# Substitutions in a nanobody against a DUF1573 domain protein

The starting design was a 124-residue nanobody (VHH) with no reliably predicted position on its target, a DUF1573 domain-containing protein from an unclassified Fluviicola. All structures and binding outcomes described here were computed, and none was measured.

Target sequence: MRENAARIKEEETREREASKNVTTLKFDKEVHDFGEIATGSENKCVFRVTNTGKFPLTIVDVGASCGCTTPKKPEKPIPPGKSDVIEVGFKPNGPGPSEKTVTIQANTEPRVSTVKVKAMVK

Starting nanobody: QVQLQESGGGLVQPGGSLRLSCAASGRTFGTRLDGWFRQAPGKGREFVASIKVRTGIIDYTDSVKGRFTISRDNAKNTMYLQMNNLKPEDTATYYCARLSRVSPDEPGRFQTHWGQGTQVTVSS

Backbone model:
Amino acid sequence: MRENAARIKEEETREREASKNVTTLKFDKEVHDFGEIATGSENKCVFRVTNTGKFPLTIVDVGASCGCTTPKKPEKPIPPGKSDVIEVGFKPNGPGPSEKTVTIQANTEPRVSTVKVKAMVK
Amino acid sequence: QVQLQESGGGLVQPGGSLRLSCAASGRTFGTRLDGWFRQAPGKGREFVASIKVRTGIIDYTDSVKGRFTISRDNAKNTMYLQMNNLKPEDTATYYCARLSRVSPDEPGRFQTHWGQGTQVTVSS
Repeated sequence: MRENAARIKEEETREREASKNVTTLKFDKEVHDFGEIATGSENKCVFRVTNTGKFPLTIVDVGASCGCTTPKKPEKPIPPGKSDVIEVGFKPNGPGPSEKTVTIQANTEPRVSTVKVKAMVK
Repeated sequence: QVQLQESGGGLVQPGGSLRLSCAASGRTFGTRLDGWFRQAPGKGREFVASIKVRTGIIDYTDSVKGRFTISRDNAKNTMYLQMNNLKPEDTATYYCARLSRVSPDEPGRFQTHWGQGTQVTVSS
């Protein structure tokens, strides 16, 4: 627990430093539609994020609205004009329409962005 | 697991004020950020305001700056959104959200918890 607390504090310090240089971003899409998929199937998509500003873009945190949705962020800052991907896995637990939100925090204005995955689960 | 419950919505005239509350209950493993989002009919869910729990950094979407104030009462595990000078375009369902760590042993993994929403209607 002491090591995890130190890591958390280090992350917060890094976040504070990154926010001193604010940039802008653009996603290639804001919604990914998997279409019709089976319950329990393993699905994956990417959201391409481009740094449209003048400072390095740091994706600080990504989170999802359920455990069935597993976002993975880039580890390194994205240089101005360059792109990277946020990978999103989705394994639906039951049939019916499904829509899940992925929350992205970065050194941008505003600092919080969202993208979505959706599907009709059979 | 965390449960969030919004309250304080209602019908108000333009220029009026409302104070939204978001009470959190259940286990939280390292909350990073509390925030408010809103969704008007036929539109996507949009960011309104957020507060970073440990640093106190606050962010607002441009259309609410100077009118809305986010705050937290840590003793009550409750977040607030004071909404002043309300306009018809503020009409929406308002959701509170909490970005928290999945577990104490996985400090790099996060999840977003959402409330059920509270309706705010600004109408003459």

Residues are numbered sequentially along each chain, not by an antibody scheme. Each design was built from and compared with the reference, the best nanobody up to that point.

## Design 1: Lys52→Ser + Phe110→Glu + Gln111→Tyr

Combining Lys52→Ser in the nanobody's second binding loop (CDR2) with Phe110→Glu + Gln111→Tyr in its third (CDR3) came out behind in the prediction. Neither version had a dependable pose, so contacts could not explain why.

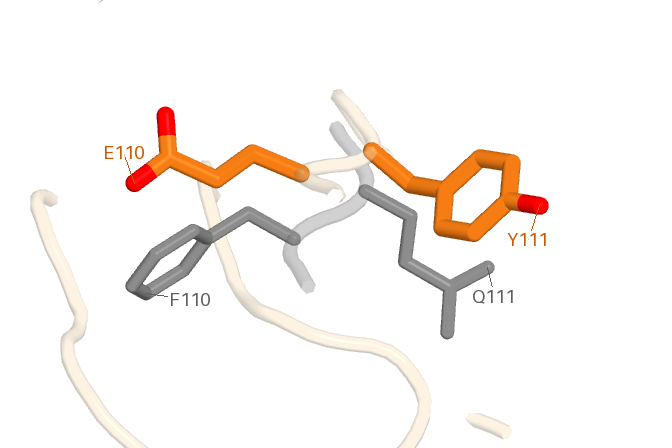
Phe110→Glu and Gln111→Tyr, with the old binder laid onto the new pose, old side chains gray, new ones orange and no target residue (otherwise blue) near enough to draw. The close-ups each come from a single predicted structure, whose polar contacts are dashed; the text follows the consensus of the predictions, so the two can differ.

## Design 2: Arg101→Lys + Thr112→Met

The CDR3 pair Arg101→Lys + Thr112→Met was inferior by the score. It kept a positive charge and exchanged a hydroxyl for a longer nonpolar chain, leaving the placement uncertain.

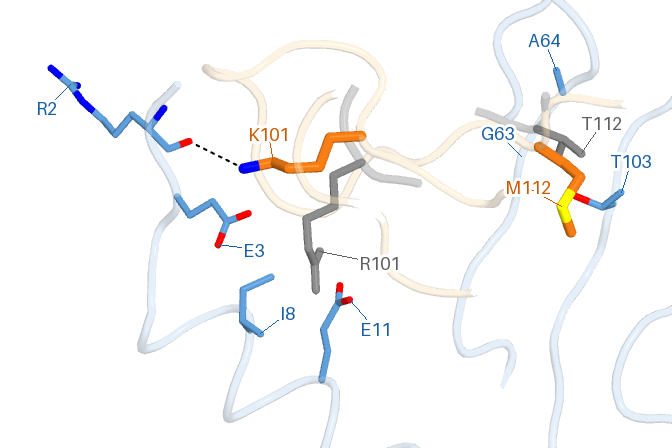
Arg101→Lys and Thr112→Met with target Arg2, Glu3, Ile8, Glu11, Gly63, Ala64 and Thr103.

## Design 3: Leu33→Tyr + Asp59→Asn + Thr112→Ile

Leu33→Tyr + Asp59→Asn + Thr112→Ile, one substitution in each CDR, was expected to hurt binding. No trustworthy interface emerged to show which change mattered.

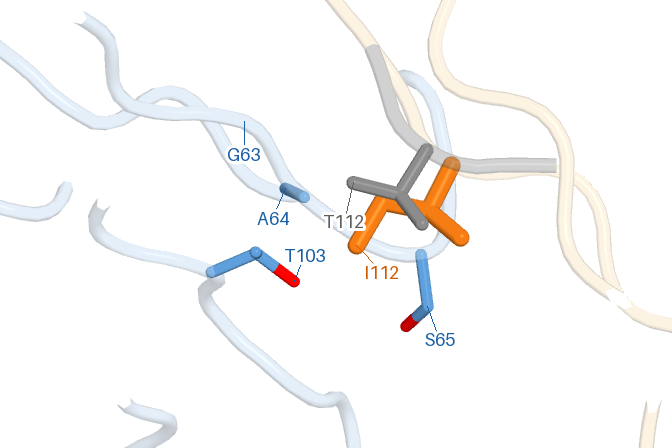
Thr112→Ile with target Gly63, Ala64, Ser65 and Thr103.

## Design 4: Ile58→Leu + Phe110→Tyr

With Ile58→Leu + Phe110→Tyr, the nanobody fell behind in the prediction. Moving a side-chain branch in CDR2 and adding a hydroxyl in CDR3 did not settle the pose.

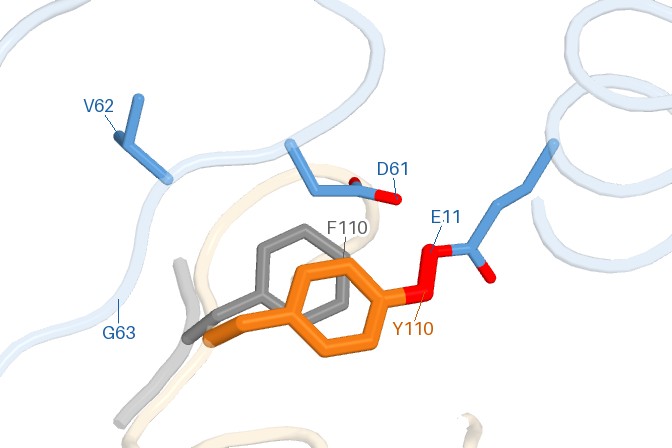
Phe110→Tyr with target Glu11, Asp61, Val62 and Gly63.

## Design 5: Ser50→Asp + Thr112→Val

By the score, Ser50→Asp + Thr112→Val was inferior to the reference. CDR2 gained a negative charge and CDR3 lost a hydroxyl, but the interface remained undefined.

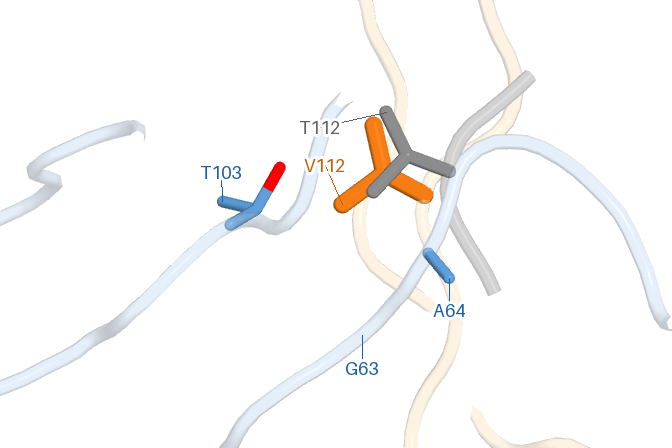
Thr112→Val with target Gly63, Ala64 and Thr103.

## Design 6: Ile57→Val

Shortening a CDR2 side chain by one carbon, through Ile57→Val, was expected to hurt. There were no reliable contacts from which to infer a cause.

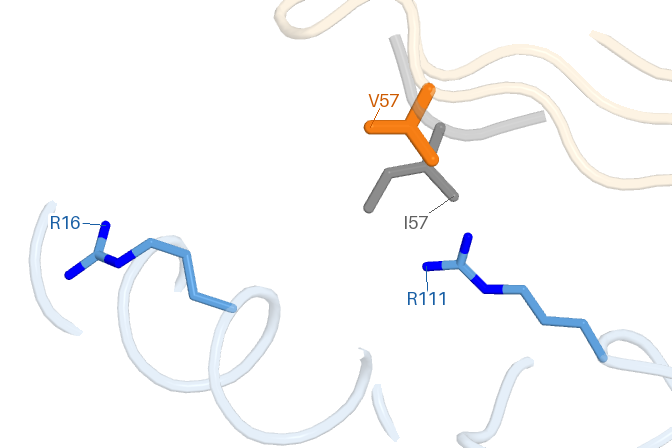
Ile57→Val with target Arg16 and Arg111.

## Design 7: Gln111→His

Gln111→His in CDR3 came out behind in the prediction. Replacing the amide with an imidazole left the pose unresolved, and the starting design was still the reference.

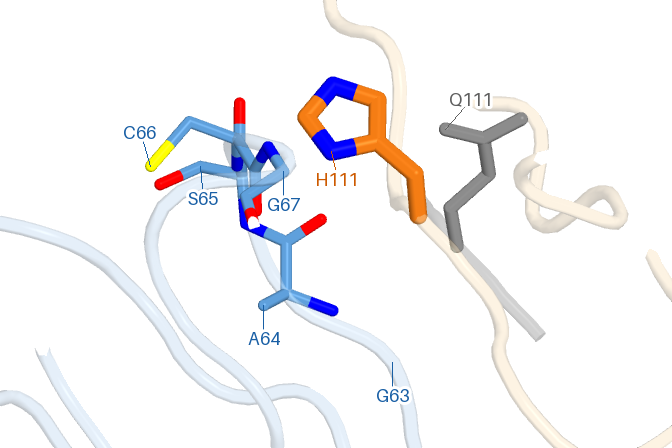
Gln111→His with the target segment from Gly63 to Gly67.

## Design 8: Leu99→Met + Phe110→Leu + Gln111→Glu

The CDR3 substitutions Leu99→Met + Phe110→Leu + Gln111→Glu came out far ahead in the prediction, and this design became the reference.

The nanobody now had a well-defined pose. Met99 lay against Asp61, Val62 and Thr103 on the target's strands. Leu110 also met target Asp61 and Val62, and made a backbone-to-backbone hydrogen bond with target Ala64. Glu111 reached the adjoining target loop, touching Cys66 and hydrogen bonding to the backbone of Gly67. Flexible aliphatic side chains plausibly fitted this strand surface well, although no single substitution could be credited.

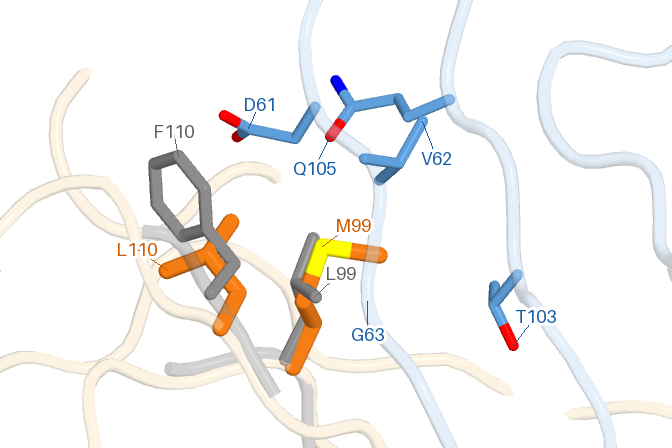
Leu99→Met and Phe110→Leu with target Asp61, Val62, Gly63, Thr103 and Gln105.

## Design 9: Met99→Ser

Met99→Ser was expected to hurt binding greatly. Methionine had covered target Asp61, Val62 and Thr103, whereas with serine the whole pose became uncertain. A short polar side chain probably could not fill that space.

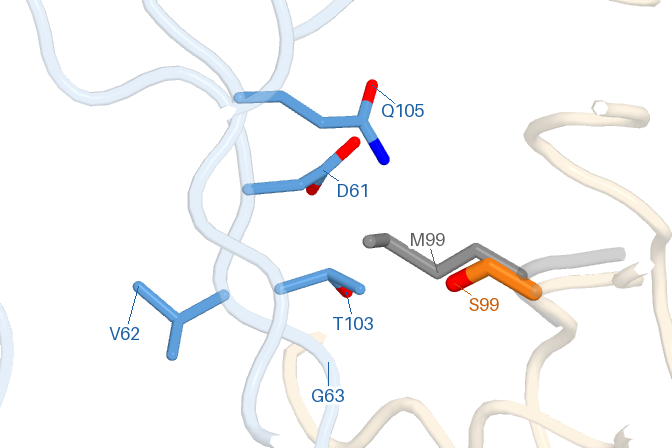
Met99→Ser with target Asp61, Val62, Gly63, Thr103 and Gln105.

## Design 10: Gly108→Thr

Gly108→Thr in CDR3 was inferior by the score. Threonine rested against target Arg7, which glycine had only grazed. Elsewhere, binder Lys52 gained salt bridges to target Glu15 and Asp61, while binder Leu33 left target Gln105 and binder Arg54 lost its bridge to target Glu11. The loop may have needed glycine's flexibility, but these mixed changes gave no clear explanation.

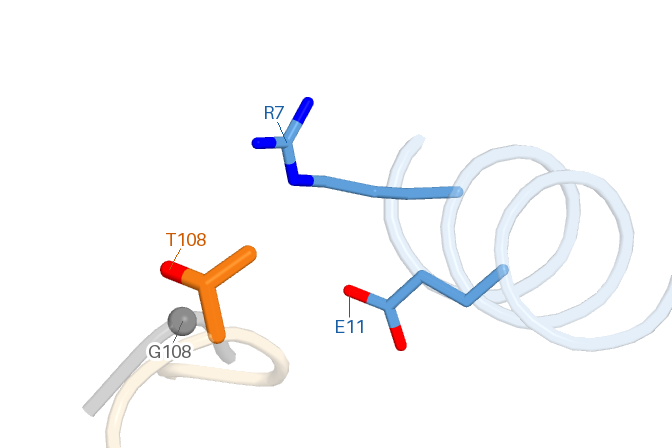
Gly108→Thr with target Arg7 and Glu11.

## Design 11: Leu33→Phe + Arg54→Lys + Leu110→Ile

The prediction placed Leu33→Phe + Arg54→Lys + Leu110→Ile behind the reference. In CDR1, Phe33 kept leucine's contact with target Gln105 and added target Thr103 and Val112. In CDR2, Lys54 lost arginine's contacts with target Ile8 and Glu11. Ile110 retained the backbone hydrogen bond but touched target Gly63 in place of Val62. The cost could not be assigned to any one substitution.

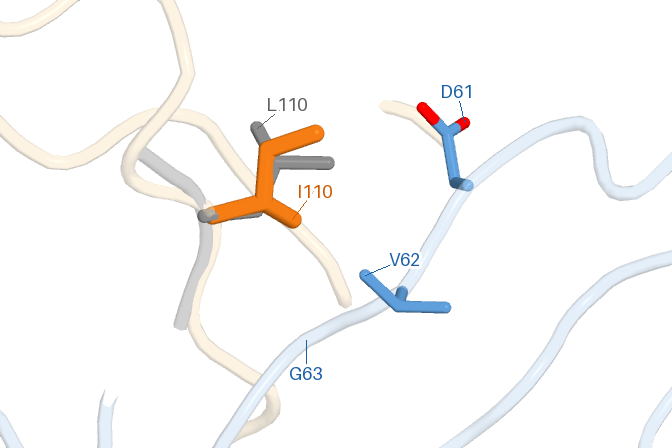
Leu110→Ile with target Asp61, Val62 and Gly63.

## Design 12: Arg54→Lys

Alone, Arg54→Lys came out about level in the prediction and was not kept. Arginine had lain against target Ile8 and Glu12 and formed a salt bridge with target Glu11, while lysine merely brushed Glu12. New bridges from binder Arg32 and Lys52 to target Glu15 may have compensated. This suggested that the loss in design 11 involved Phe33, Ile110 or both.

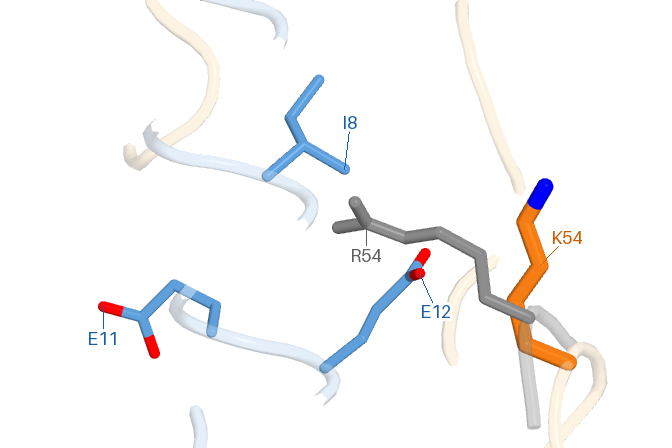
Arg54→Lys with target Ile8, Glu11 and Glu12.

## Design 13: Leu33→Arg + Arg109→Tyr

Leu33→Arg + Arg109→Tyr was far inferior by the score. Arg33 stayed against target Gln105 and gained a salt bridge to target Glu15, but sat near the like charge of target Arg111. In CDR3, Arg109 had hydrogen bonded to the backbone of target Gly67, whereas Tyr109 lay along target Thr70, Pro71, Lys72 and Lys73. The pose shifted, and either charge repulsion or the lost loop contact could have contributed.

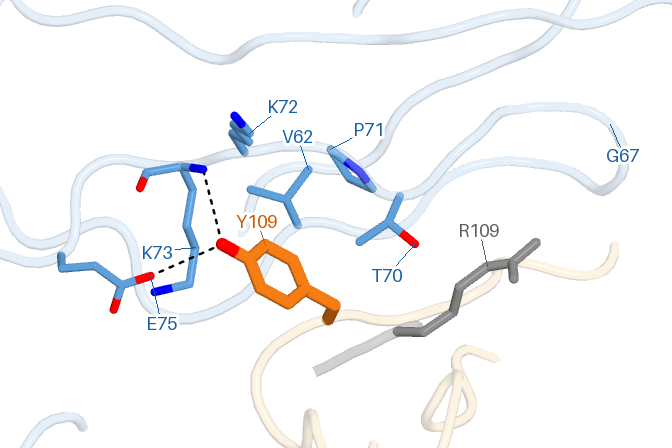
Arg109→Tyr with target Val62, Gly67, Thr70, Pro71, Lys72, Lys73 and Glu75.

## Design 14: Met99→Asn

Met99→Asn fell far behind in the prediction. Methionine's packing on the target strands gave way to an uncertain pose. Asparagine is larger than serine but also polar, which supported the inference that this site favored a long nonpolar side chain.

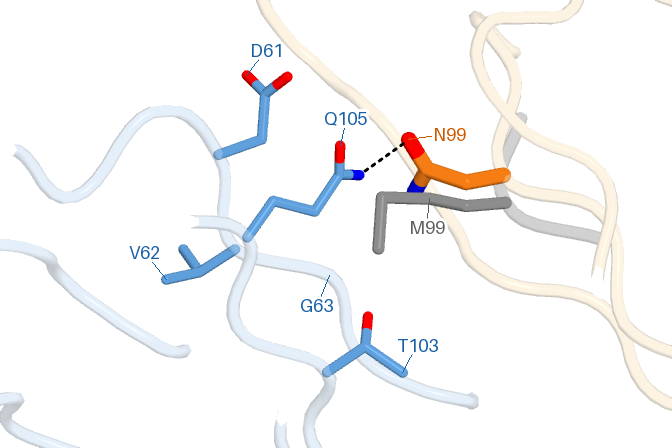
Met99→Asn with target Asp61, Val62, Gly63, Thr103 and Gln105.

## Design 15: Arg54→Gly

Arg54→Gly was expected to help and was carried into the reference. Glycine gave up the salt bridge to target Glu11 and only skimmed target Glu12 and Arg16. Binder Lys52 no longer sat close to target Arg111, and gained bridges to target Glu15 and Asp61 and a hydrogen bond to target Gln105.

Similar Lys52 contacts had appeared in designs that did not improve, so they were an incomplete explanation. Together with the level result for lysine, the outcome suggested that arginine's contacts were dispensable and that glycine let CDR2 settle more easily.

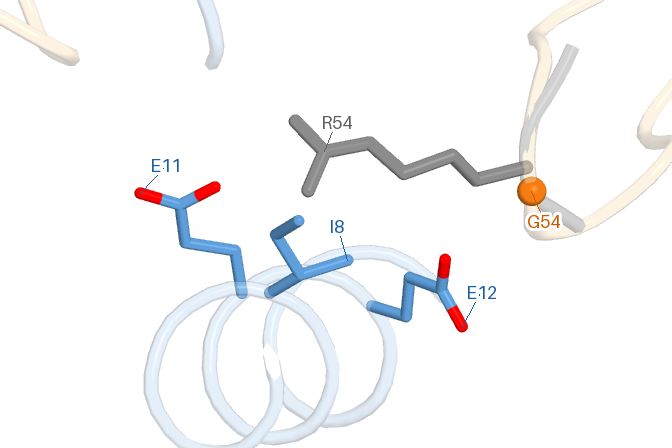
Arg54→Gly with target Ile8, Glu11 and Glu12.

## Design 16: Lys52→Ile + Pro107→Ala

Lys52→Ile + Pro107→Ala was superior by the score and became the reference. Ile52 gave up lysine's salt bridges and hydrogen bond and packed against target Gln105 and Arg111, while binder Arg32 picked up the bridge to target Glu15. An uncharged side chain may have been a better neighbor for the target's arginine. Neither proline nor alanine at 107 made a lasting target contact, but an effect on CDR3 shape could not be excluded.

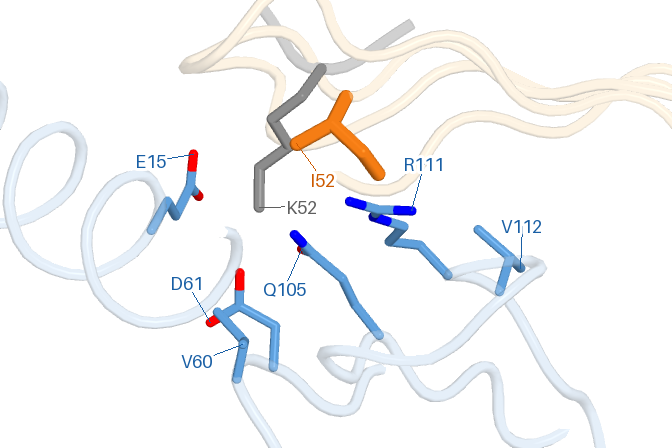
Lys52→Ile with target Glu15, Val60, Asp61, Gln105, Arg111 and Val112.

## Design 17: Asp59→Val + Met99→Asn

Asp59→Val + Met99→Asn came out far behind in the prediction and was discarded. In CDR2, Asp59 had touched target Pro110 and held target Arg111 through a salt bridge and a hydrogen bond to its backbone. The variant had no dependable pose, but Asn99 alone had already had that effect, so the cost of valine remained unknown.

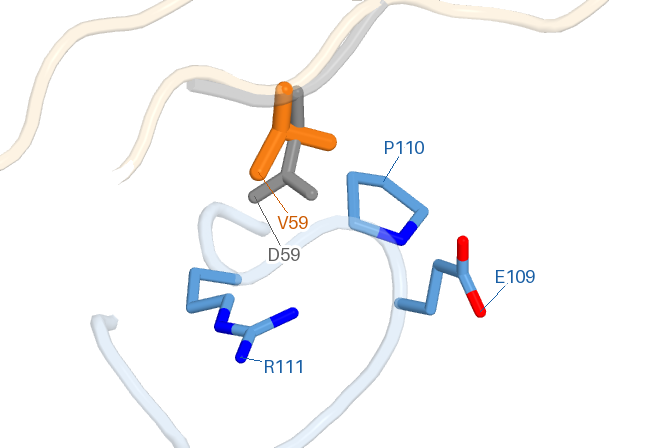
Asp59→Val, with the variant laid onto the earlier design's pose, beside target Glu109, Pro110 and Arg111.

## The final design

Design 16 was the best overall, far ahead of the start in the prediction and with a confidently modelled interface. It carried Lys52→Ile + Arg54→Gly + Leu99→Met + Pro107→Ala + Phe110→Leu + Gln111→Glu.

Final sequence: QVQLQESGGGLVQPGGSLRLSCAASGRTFGTRLDGWFRQAPGKGREFVASIIVGTGIIDYTDSVKGRFTISRDNAKNTMYLQMNNLKPEDTATYYCARMSRVSPDEAGRLETHWGQGTQVTVSS

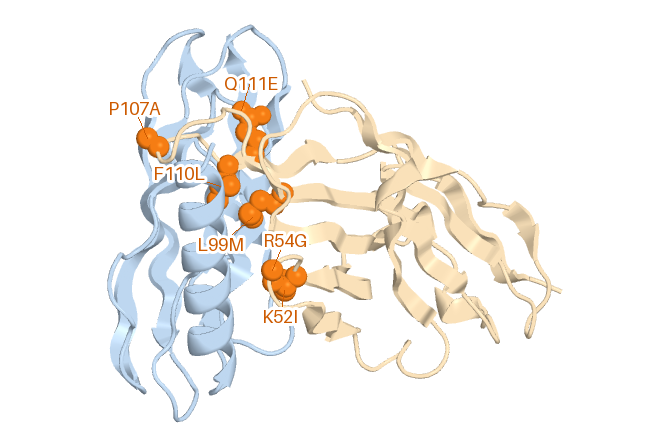
The final complex, with the target pale blue, the binder pale orange and side chains that differ from the start as orange spheres.

## What the target wants from a binder

The predictions favored nonpolar packing across the target's strands. The clearest case was binder Met99, against target Asp61, Val62 and Thr103. Binder Leu33, Ile52 and Leu110 extended that surface, along with framework Phe37, Phe47 and Trp114, while binder Thr112 hydrogen bonded to the target backbone at Gly63 and Ala64.

Complementary charges surrounded the packing, although their individual worth was not isolated. Binder Arg32 paired with target Glu11, Glu15 and Asp61, binder Arg101 with target Glu11, and binder Asp59 with target Arg111. Glycine was the preferred residue among those tried at binder positions 54 and 108.

Above all, the predictions argued against short polar residues at binder position 99. They also disfavored aromatic or positive residues at 33 and replacements of binder Arg109 or Thr112, though these were tried only in combinations. Extra contacts or salt bridges were not, by themselves, a reason to expect stronger binding.